The target is the SMI1-KNR4 cell-wall protein of Flexibacter flexilis: MSLQGDPLSVNDIEKAEEQLGRQIPDEYKAFLLQFNGGHPEPCNFVRPMHDTAIDSVSLFYGLFLKYSYNLIGIYNEYAMRMPTEFLPIASVGGCQICICTDGENIGKLYFWDSDEENPDEEQPCYDNIYLLSDSFTAFINSLS

Our starting binder is a nanobody: EVQLVESGGGLVQAGGSLRLSCVASGITRKYPSIAWYRQPPGNERDWVATIARYGTRYADSVKGRFTVSRDNAKNTLYLQMNSLEPEDTATYYCWDVDNKIWGQGTLVTVSS

Backbone model:
């Protein structure tokens, strides 16, 4: 893990949860406390809709970072473009890896494809969202 | 190549209004997401508002006073700022969410 943010306290996490209006899932919260974002090594994964397509995690977002690296900032920019339970946690080019923060799928990771956004819908839908991993830890361990 | 150019900043008395413009060029996305940020003197850039396909979000500190609108024919985003306060003094930037491009900024000074 490189390009990590500054160390976080538990109080920093609580402030972020207040700003987001939701709890951060436990495995991802532990990652934030340990690394506060950054670039993983290795960083490659198989896109969930294309078994032979390899993509790369560009960056995991962190707290109190600038602009395109900032978890809260990305949420403020993307929240209206996806169902409300999803929180973007990493960039993949122009796409997002999200973690589910509400309901029965809390902690699962999803791939949000910006190129497949449906321009004809009045609200964000699930058509451009694909299950990526059953948990944050499973995803990290799968990187190659 | 995406470019964003802000204008409309200036000096205004508390309680007054200003309208900022952000002219975009080179954007190919049908429904671009654009945000306004502001950087008060000596501080970090703070999120102000985002306009996207499905609506607009505002920071609590500006909700009810600021309005974002879009003129797609002119590729222009507007920030209408009403009931201005000295705390609104900052350089205002527009930000292309998808392309990760900043404008050059426009200075707004609100005097008491």
């Amino acid at each position: 893990m490189s390009l990590q943010g500054d160390p976080l306290s538990v109080n920093d996490i609580e402030k972020a949860e207040e700003q987001l209006g939701r709890q951060i899932p436990d495995e991802y919260k532990a990652f934030l406390l340990q690394f506060n974002g950054g670039h993983p090594e290795p960083c490659n994964f198989v896109r969930p809709m294309h078994d032979t397509a390899i993509d790369s995690v560009s960056l995991f977002y962190g707290l109190f970072l600038k602009y395109s690296y900032n978890l809260i900032g990305i949420y403020n920019e993307y929240a209206m473009r996806m169902p409300t339970e999803f929180l973007p946690i990493a960039s993949v080019g122009g796409c997002q890896i999200c973690i589910c923060t509400d309901g029965e799928n809390i902690g699962k990771l999803y791939f949000w494809d910006s190129d497949e956004e449906n321009p004809d819908e009045e609200q964000p839908c699930y058509d451009n969202i694909y299950l990526l991993s059953d948990s944050f830890t499973a995803f990290i361990n799968s990187l190659s | 190549e995406v470019q964003l150019v802000e204008s409309g900043g200036g000096l205004v008395q508390a309680g007054g209004s200003l309208r900022l413009s952000c002219v975009a060029s080179g954007i190919t996305r049908k429904y671009p997401s654009i945000a306004w940020y502001r950087q008060p003197p000596g501080n970090e850039r703070d999120w102000v508002a985002t306009i996207a396909r499905y609506g607009t979000r505002y920071a609590d500190s500006v909700k009810g006073r600021f309005t974002v609108s879009r003129d797609n024919a002119k590729n222009t985003l507007y920030l209408q700022m009403n009931s201005l306060e000295p705390e609104d003094t900052a350089t205002y930037y527009c930000w292309d969410v998808d392309n990760k491009i900043w404008g050059q900024g426009t200075l707004v000074t609100v005097s008491s």

The site has a helical part, including the target's N76, E77, Y78, M80 and R81, and loops carrying Y67, S68 and the acidic stretch from E117 to P124. We number each chain sequentially, without an antibody scheme. All structures and outcomes here come from computation, and none from experiment. Each mutant is built on the best design so far, the incumbent, and compared with it. Replacements are always in the binder.

## Mutant 1

We begin in CDR3 with K100R, where lysine grazes the target's S68, I74, E77 and Y78. The replacement is predicted to be neutral and is not kept. Arginine rests against S68, apparently adding little.

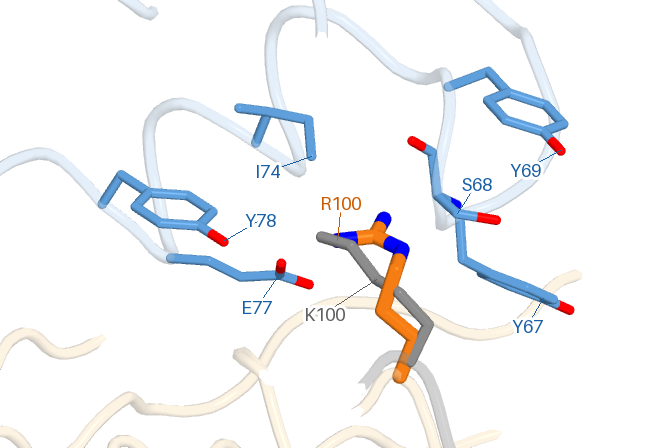
K100R near S68, E77 and Y78, with the old side chain gray, the new one orange and target residues blue. Each close-up shows one of several predicted models, with close polar atoms joined by dashes; the description keeps to bonds found in a majority of the models.

## Mutant 2

T56F replaces a CDR2 threonine that just brushes the target's M80. The modelled interface is essentially unchanged, so the incumbent stays. The ring makes equally little contact, suggesting a peripheral position.

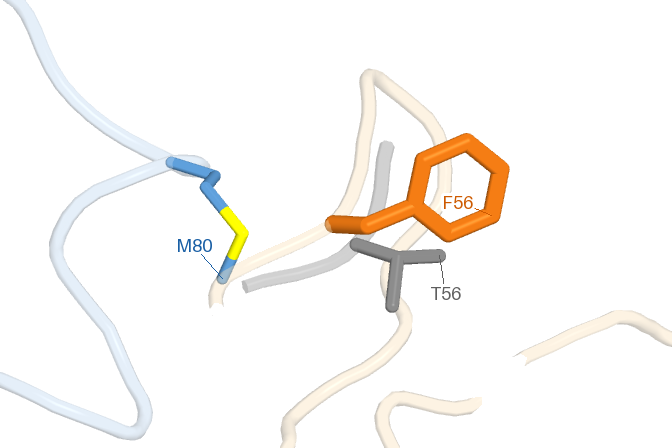
T56F beside the target's M80.

## Mutant 3

In T56V+R57K, the same threonine changes along with an arginine that hydrogen-bonds to the target's N76 and lies against A79 and M80. This mutant ranks better and becomes the incumbent. V56 remains marginal, while K57 contacts Y75, N76 and M80 without the hydrogen bond. Lysine may fit more comfortably, but neither replacement is isolated.

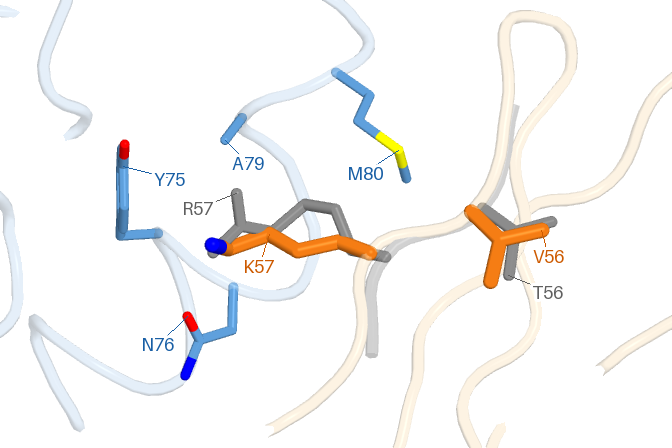
T56V+R57K with the target's Y75, N76, A79 and M80.

## Mutant 4

A52D concerns a CDR2 alanine just within reach of the target's M80 and R81. The modelled interface improves greatly, and we keep it. D52 and the binder's Y54 both gain contact with M80, although binder R29 loses a salt bridge to E117 and K57 leaves Y75. A negative charge plausibly suits the neighbourhood of R81, though no salt bridge to it appears.

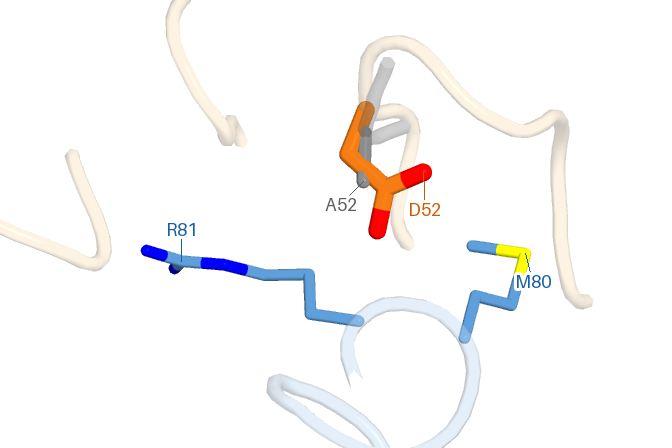
A52D beside the target's M80 and R81.

## Mutant 5

Next is T50K+Y54T, in CDR2. T50 hydrogen-bonds to the target's N76 backbone and touches E77 and M80; Y54 spans M80, R81 and E122 through P124. The pair is predicted to be strongly deleterious, and no reliable binding geometry emerges. Lysine may be too long for threonine's place, though losing the ring could also contribute.

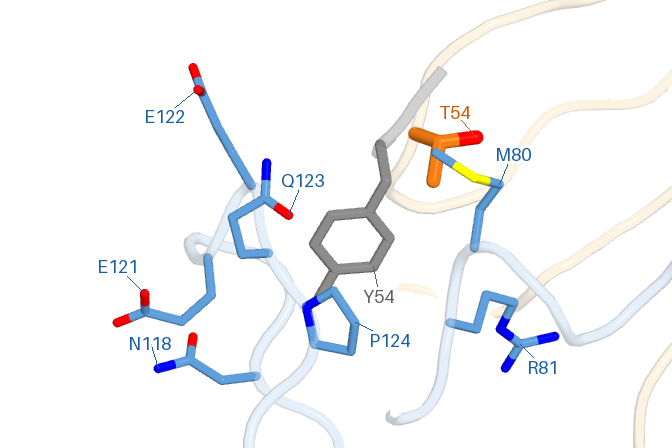
Y54T near the target's M80, R81 and E122 through P124.

## Mutant 6

S33L+G55D replaces a CDR1 serine hydrogen-bonded to the target's R81 and a CDR2 glycine at the edge of M80. It ranks far worse, with no dependable model of the complex. Leucine cannot supply serine's hydrogen bond, and aspartate may restrict a loop that needs glycine's flexibility.

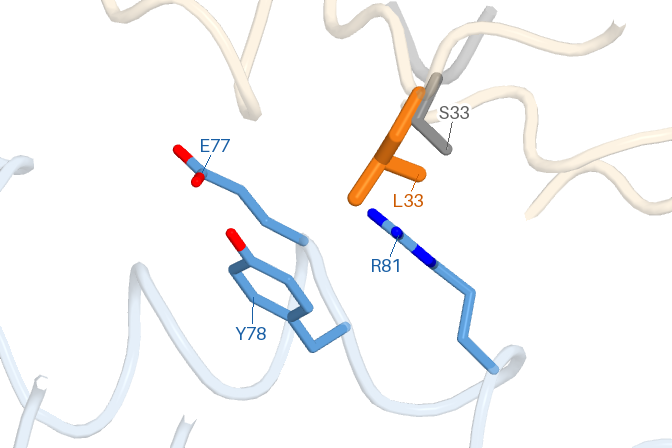
S33L, overlaid on the incumbent's pose, with the target's E77, Y78 and R81.

## Mutant 7

Y54D+V97K changes the tyrosine stretching from target M80 to P124, and a CDR3 valine lying against E77 and Y78. By the score it is far inferior, and its placement is uncertain. Aspartate could repel the target's E122, while lysine may disrupt a compact nonpolar contact.

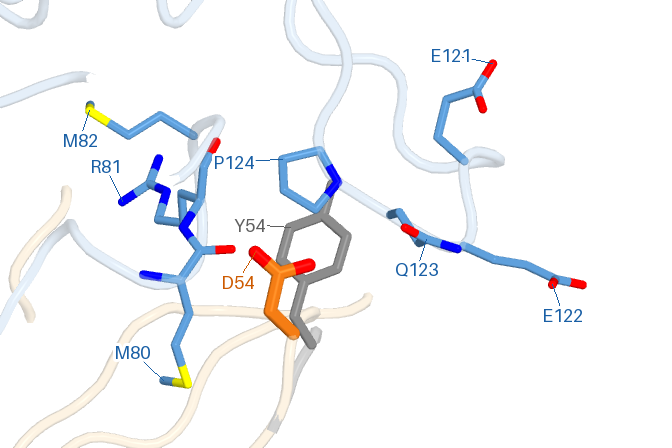
Y54D, overlaid on the incumbent's pose, near the target's M80, R81 and E122.

## Mutant 8

With D52F+G55F, we replace two residues by the target's M80, the aspartate against it and the glycine skirting it. The modelled interface deteriorates sharply. F52 meets R81, F55 meets M80, and binder Y31 gains a hydrogen bond to D120. However, S33 loses its bond to R81, and Y54 leaves M80 and R81. The rings probably crowd their neighbours.

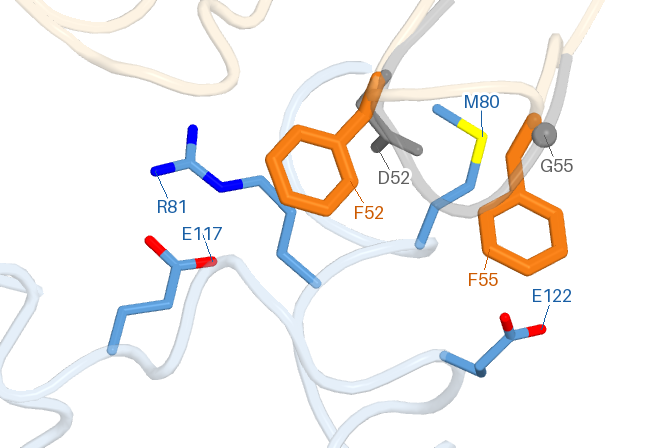
D52F+G55F among the target's M80, R81, E117 and E122.

## Mutant 9

D52Q+W95Q alters the aspartate on the target's M80 and a CDR3 tryptophan hydrogen-bonded to E77. This is expected to reduce affinity greatly, and the model finds no convincing arrangement. Glutamine can hydrogen-bond, but supplies neither aspartate's charge nor tryptophan's broad surface; either loss might matter.

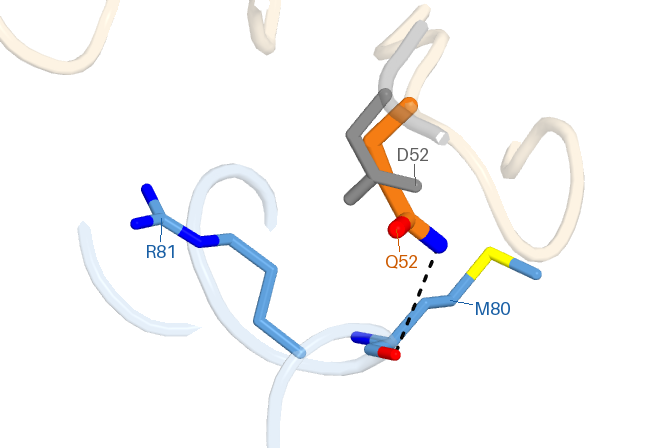
D52Q near the target's M80 and R81.

## Mutant 10

R29L+Y54V replaces a CDR1 arginine close to the target's likewise positive R81, and the tyrosine covering M80, R81 and E122 through P124. The pair is expected to enhance affinity and becomes the incumbent. L29 settles against P119, and V54 retains M80 and E122. Binder D52 now reaches R81, while R53 gains a salt bridge to E117 and loses a hydrogen bond to the P119 backbone. Reduced repulsion and a closer CDR2 fit could both help.

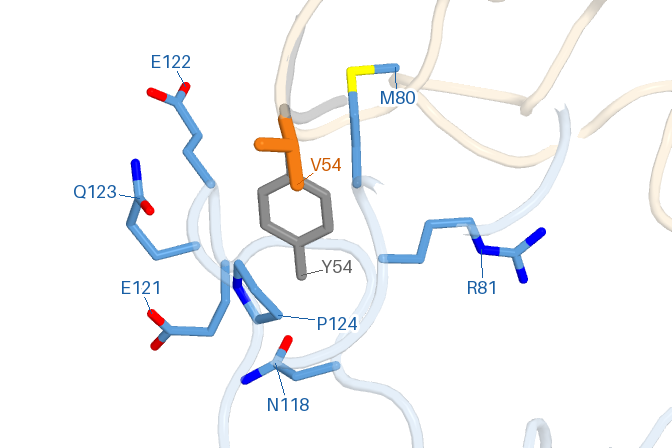
Y54V with the target's M80, R81 and E122 through P124.

## Mutant 11

In D52M+V54Y, the outgoing aspartate touches the target's M80 and R81, and the valine M80 and E122. The mutant ranks much worse. M52 adds Y78 and tyrosine recovers R81, Q123 and P124, but binder R53 loses its salt bridge, T50 leaves M80 and R45 leaves Y67. The larger side chains seem to unsettle contacts elsewhere.

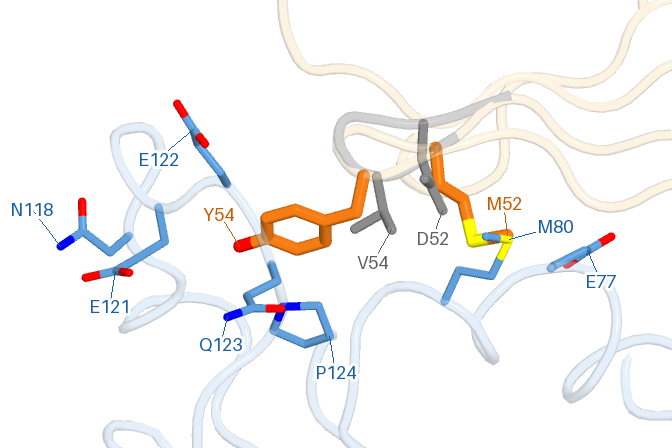
D52M+V54Y with the target's E77, M80 and E122 through P124.

## Mutant 12

L29R+V56T restores two starting residues, replacing the leucine on the target's P119 and the valine grazing M80. It is inferior by the score. R29 again sits near R81, while T56 remains marginal. Charge repulsion and the lost proline contact are likely causes, though position 29 is not tested alone.

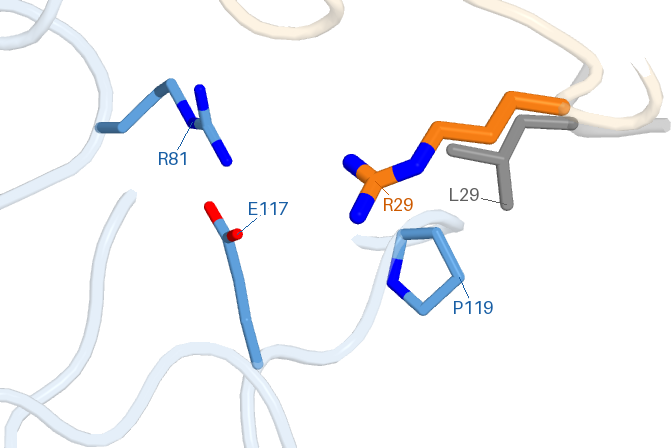
L29R near the target's R81, E117 and P119.

## Mutant 13

S33L+D98P changes two partners of the target's R81: the hydrogen-bonding serine and a salt-bridging CDR3 aspartate. The predicted effect is severely deleterious, leaving no trustworthy pose. Neither new side chain can make those bonds, and proline may also distort CDR3.

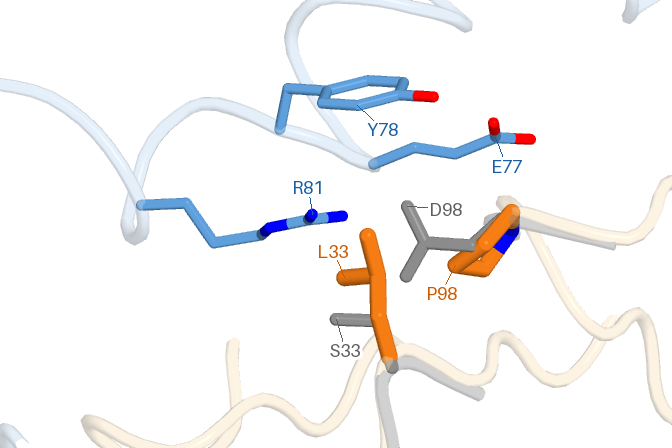
D98P+S33L, overlaid on the incumbent's pose, with the target's E77, Y78 and R81.

## Mutant 14

D52K+G55D replaces the aspartate against the target's M80 and R81, and the glycine bordering M80. The modelled interface deteriorates markedly. K52 keeps both contacts, and D55 brushes M80 and E122. Despite small gains elsewhere, binder S33 loses its hydrogen bond and R53 its salt bridge. Each new charge sits near a like charge on the target, probably unfavorably.

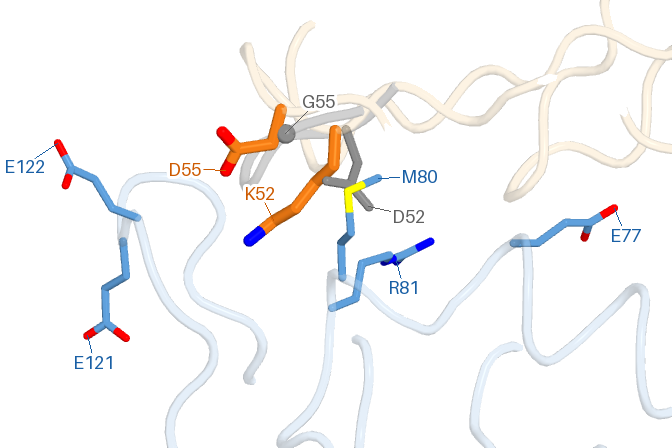
D52K+G55D near the target's M80, R81, E121 and E122.

## Mutant 15

R53Q replaces a CDR2 arginine that salt-bridges the target's E117, touches P119 and hydrogen-bonds to the backbone of E121 and Q123. On its own it ranks far worse, and the complex cannot be modelled reliably. This acidic loop appears to need a long, positive side chain.

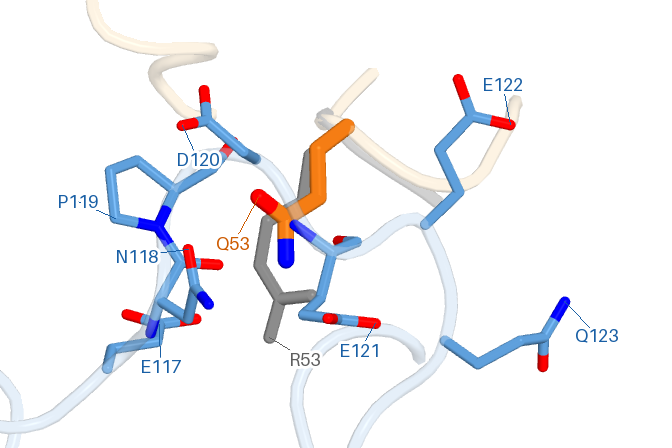
R53Q, overlaid on the incumbent's pose, beside the target's E117 through Q123.

## Mutant 16

L29K+G55R takes the leucine on the target's P119 and the glycine near M80. We expect reduced affinity. K29 approaches R81, and R55 contacts M80, while binder V54 leaves M80 and S33 loses its hydrogen bond. Repulsion at 29 and crowding at 55 are both plausible.

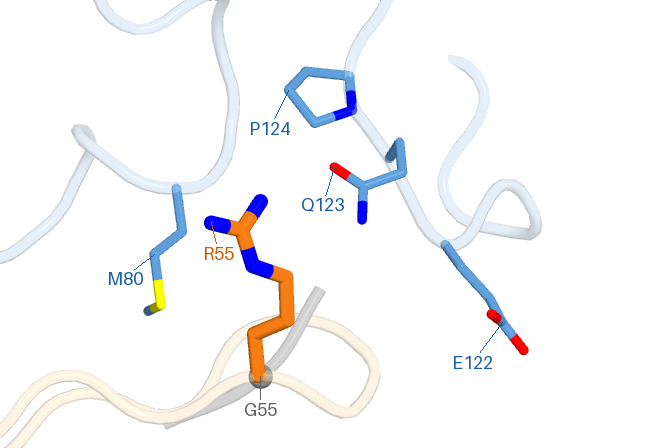
G55R with the target's M80 and E122 through P124.

## Mutant 17

In D52I+V54Q, both outgoing residues touch the target's M80, the aspartate also meeting R81 and the valine E122. The result is far inferior by the score. I52 holds only M80, Q54 merely skims E121 and E122, and binder T50 leaves M80. The fit around the methionine seems to loosen.

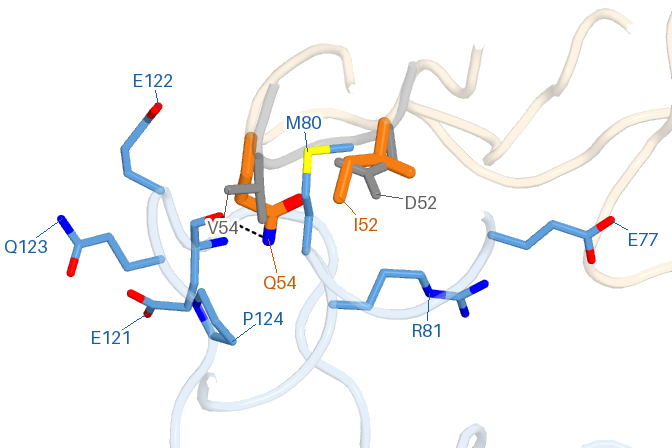
D52I+V54Q near the target's M80, R81, E121 and E122.

## Mutant 18

R53K+W95R replaces the arginine bound to the target's E117 and nearby backbone, and the tryptophan bonded to E77. The modelled interface deteriorates. K53 hydrogen-bonds to the backbone of N118, P119 and E121 but lacks the salt bridge; R95 forms one with E77. The pose shifts, bringing binder Y37 to G73 and separating R45 from Y67, D52 from R81 and K57 from N76. The new bridge apparently cannot offset these losses.

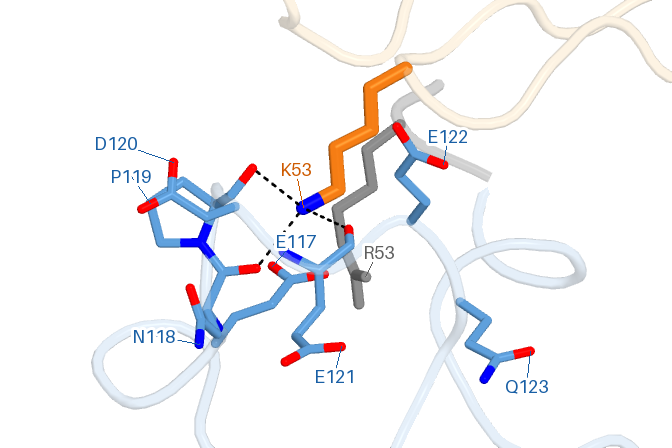
R53K beside the target's E117 through Q123.

## What the target asks of a binder

The best design is mutant 10, carrying R29L+A52D+Y54V+T56V+R57K. It ranks far better than the start, with a confidently predicted interface: EVQLVESGGGLVQAGGSLRLSCVASGITLKYPSIAWYRQPPGNERDWVATIDRVGVKYADSVKGRFTVSRDNAKNTLYLQMNSLEPEDTATYYCWDVDNKIWGQGTLVTVSS

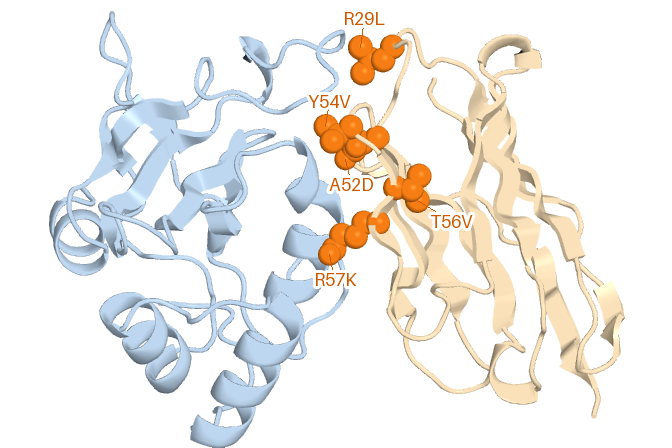
The final complex, with the target pale blue, the binder pale orange and side chains differing from the start as orange spheres.

The predictions favor surrounding the target's R81 with small polar or acidic binder residues, S33, D52 and D98, and answering its acidic loop with R53. Positions 52 and 53 have the clearest evidence, each from a single replacement.

Along the helix, the favored design offers hydrogen bonds from Y37 and W95 to target E77, and from T50 to the N76 backbone. Close contacts complete it: L29 on P119, V54 and K57 on M80, V97 on Y78, W47 on N76, and R45 and W102 on Y67. Binder positions 56 and 100 tolerate the replacements tried.

The predictions, mostly from paired replacements, argue against positive charge at 29 or 52, bulk at 52, any tested substitute for G55, and removing the partners of the target's R81 and E117.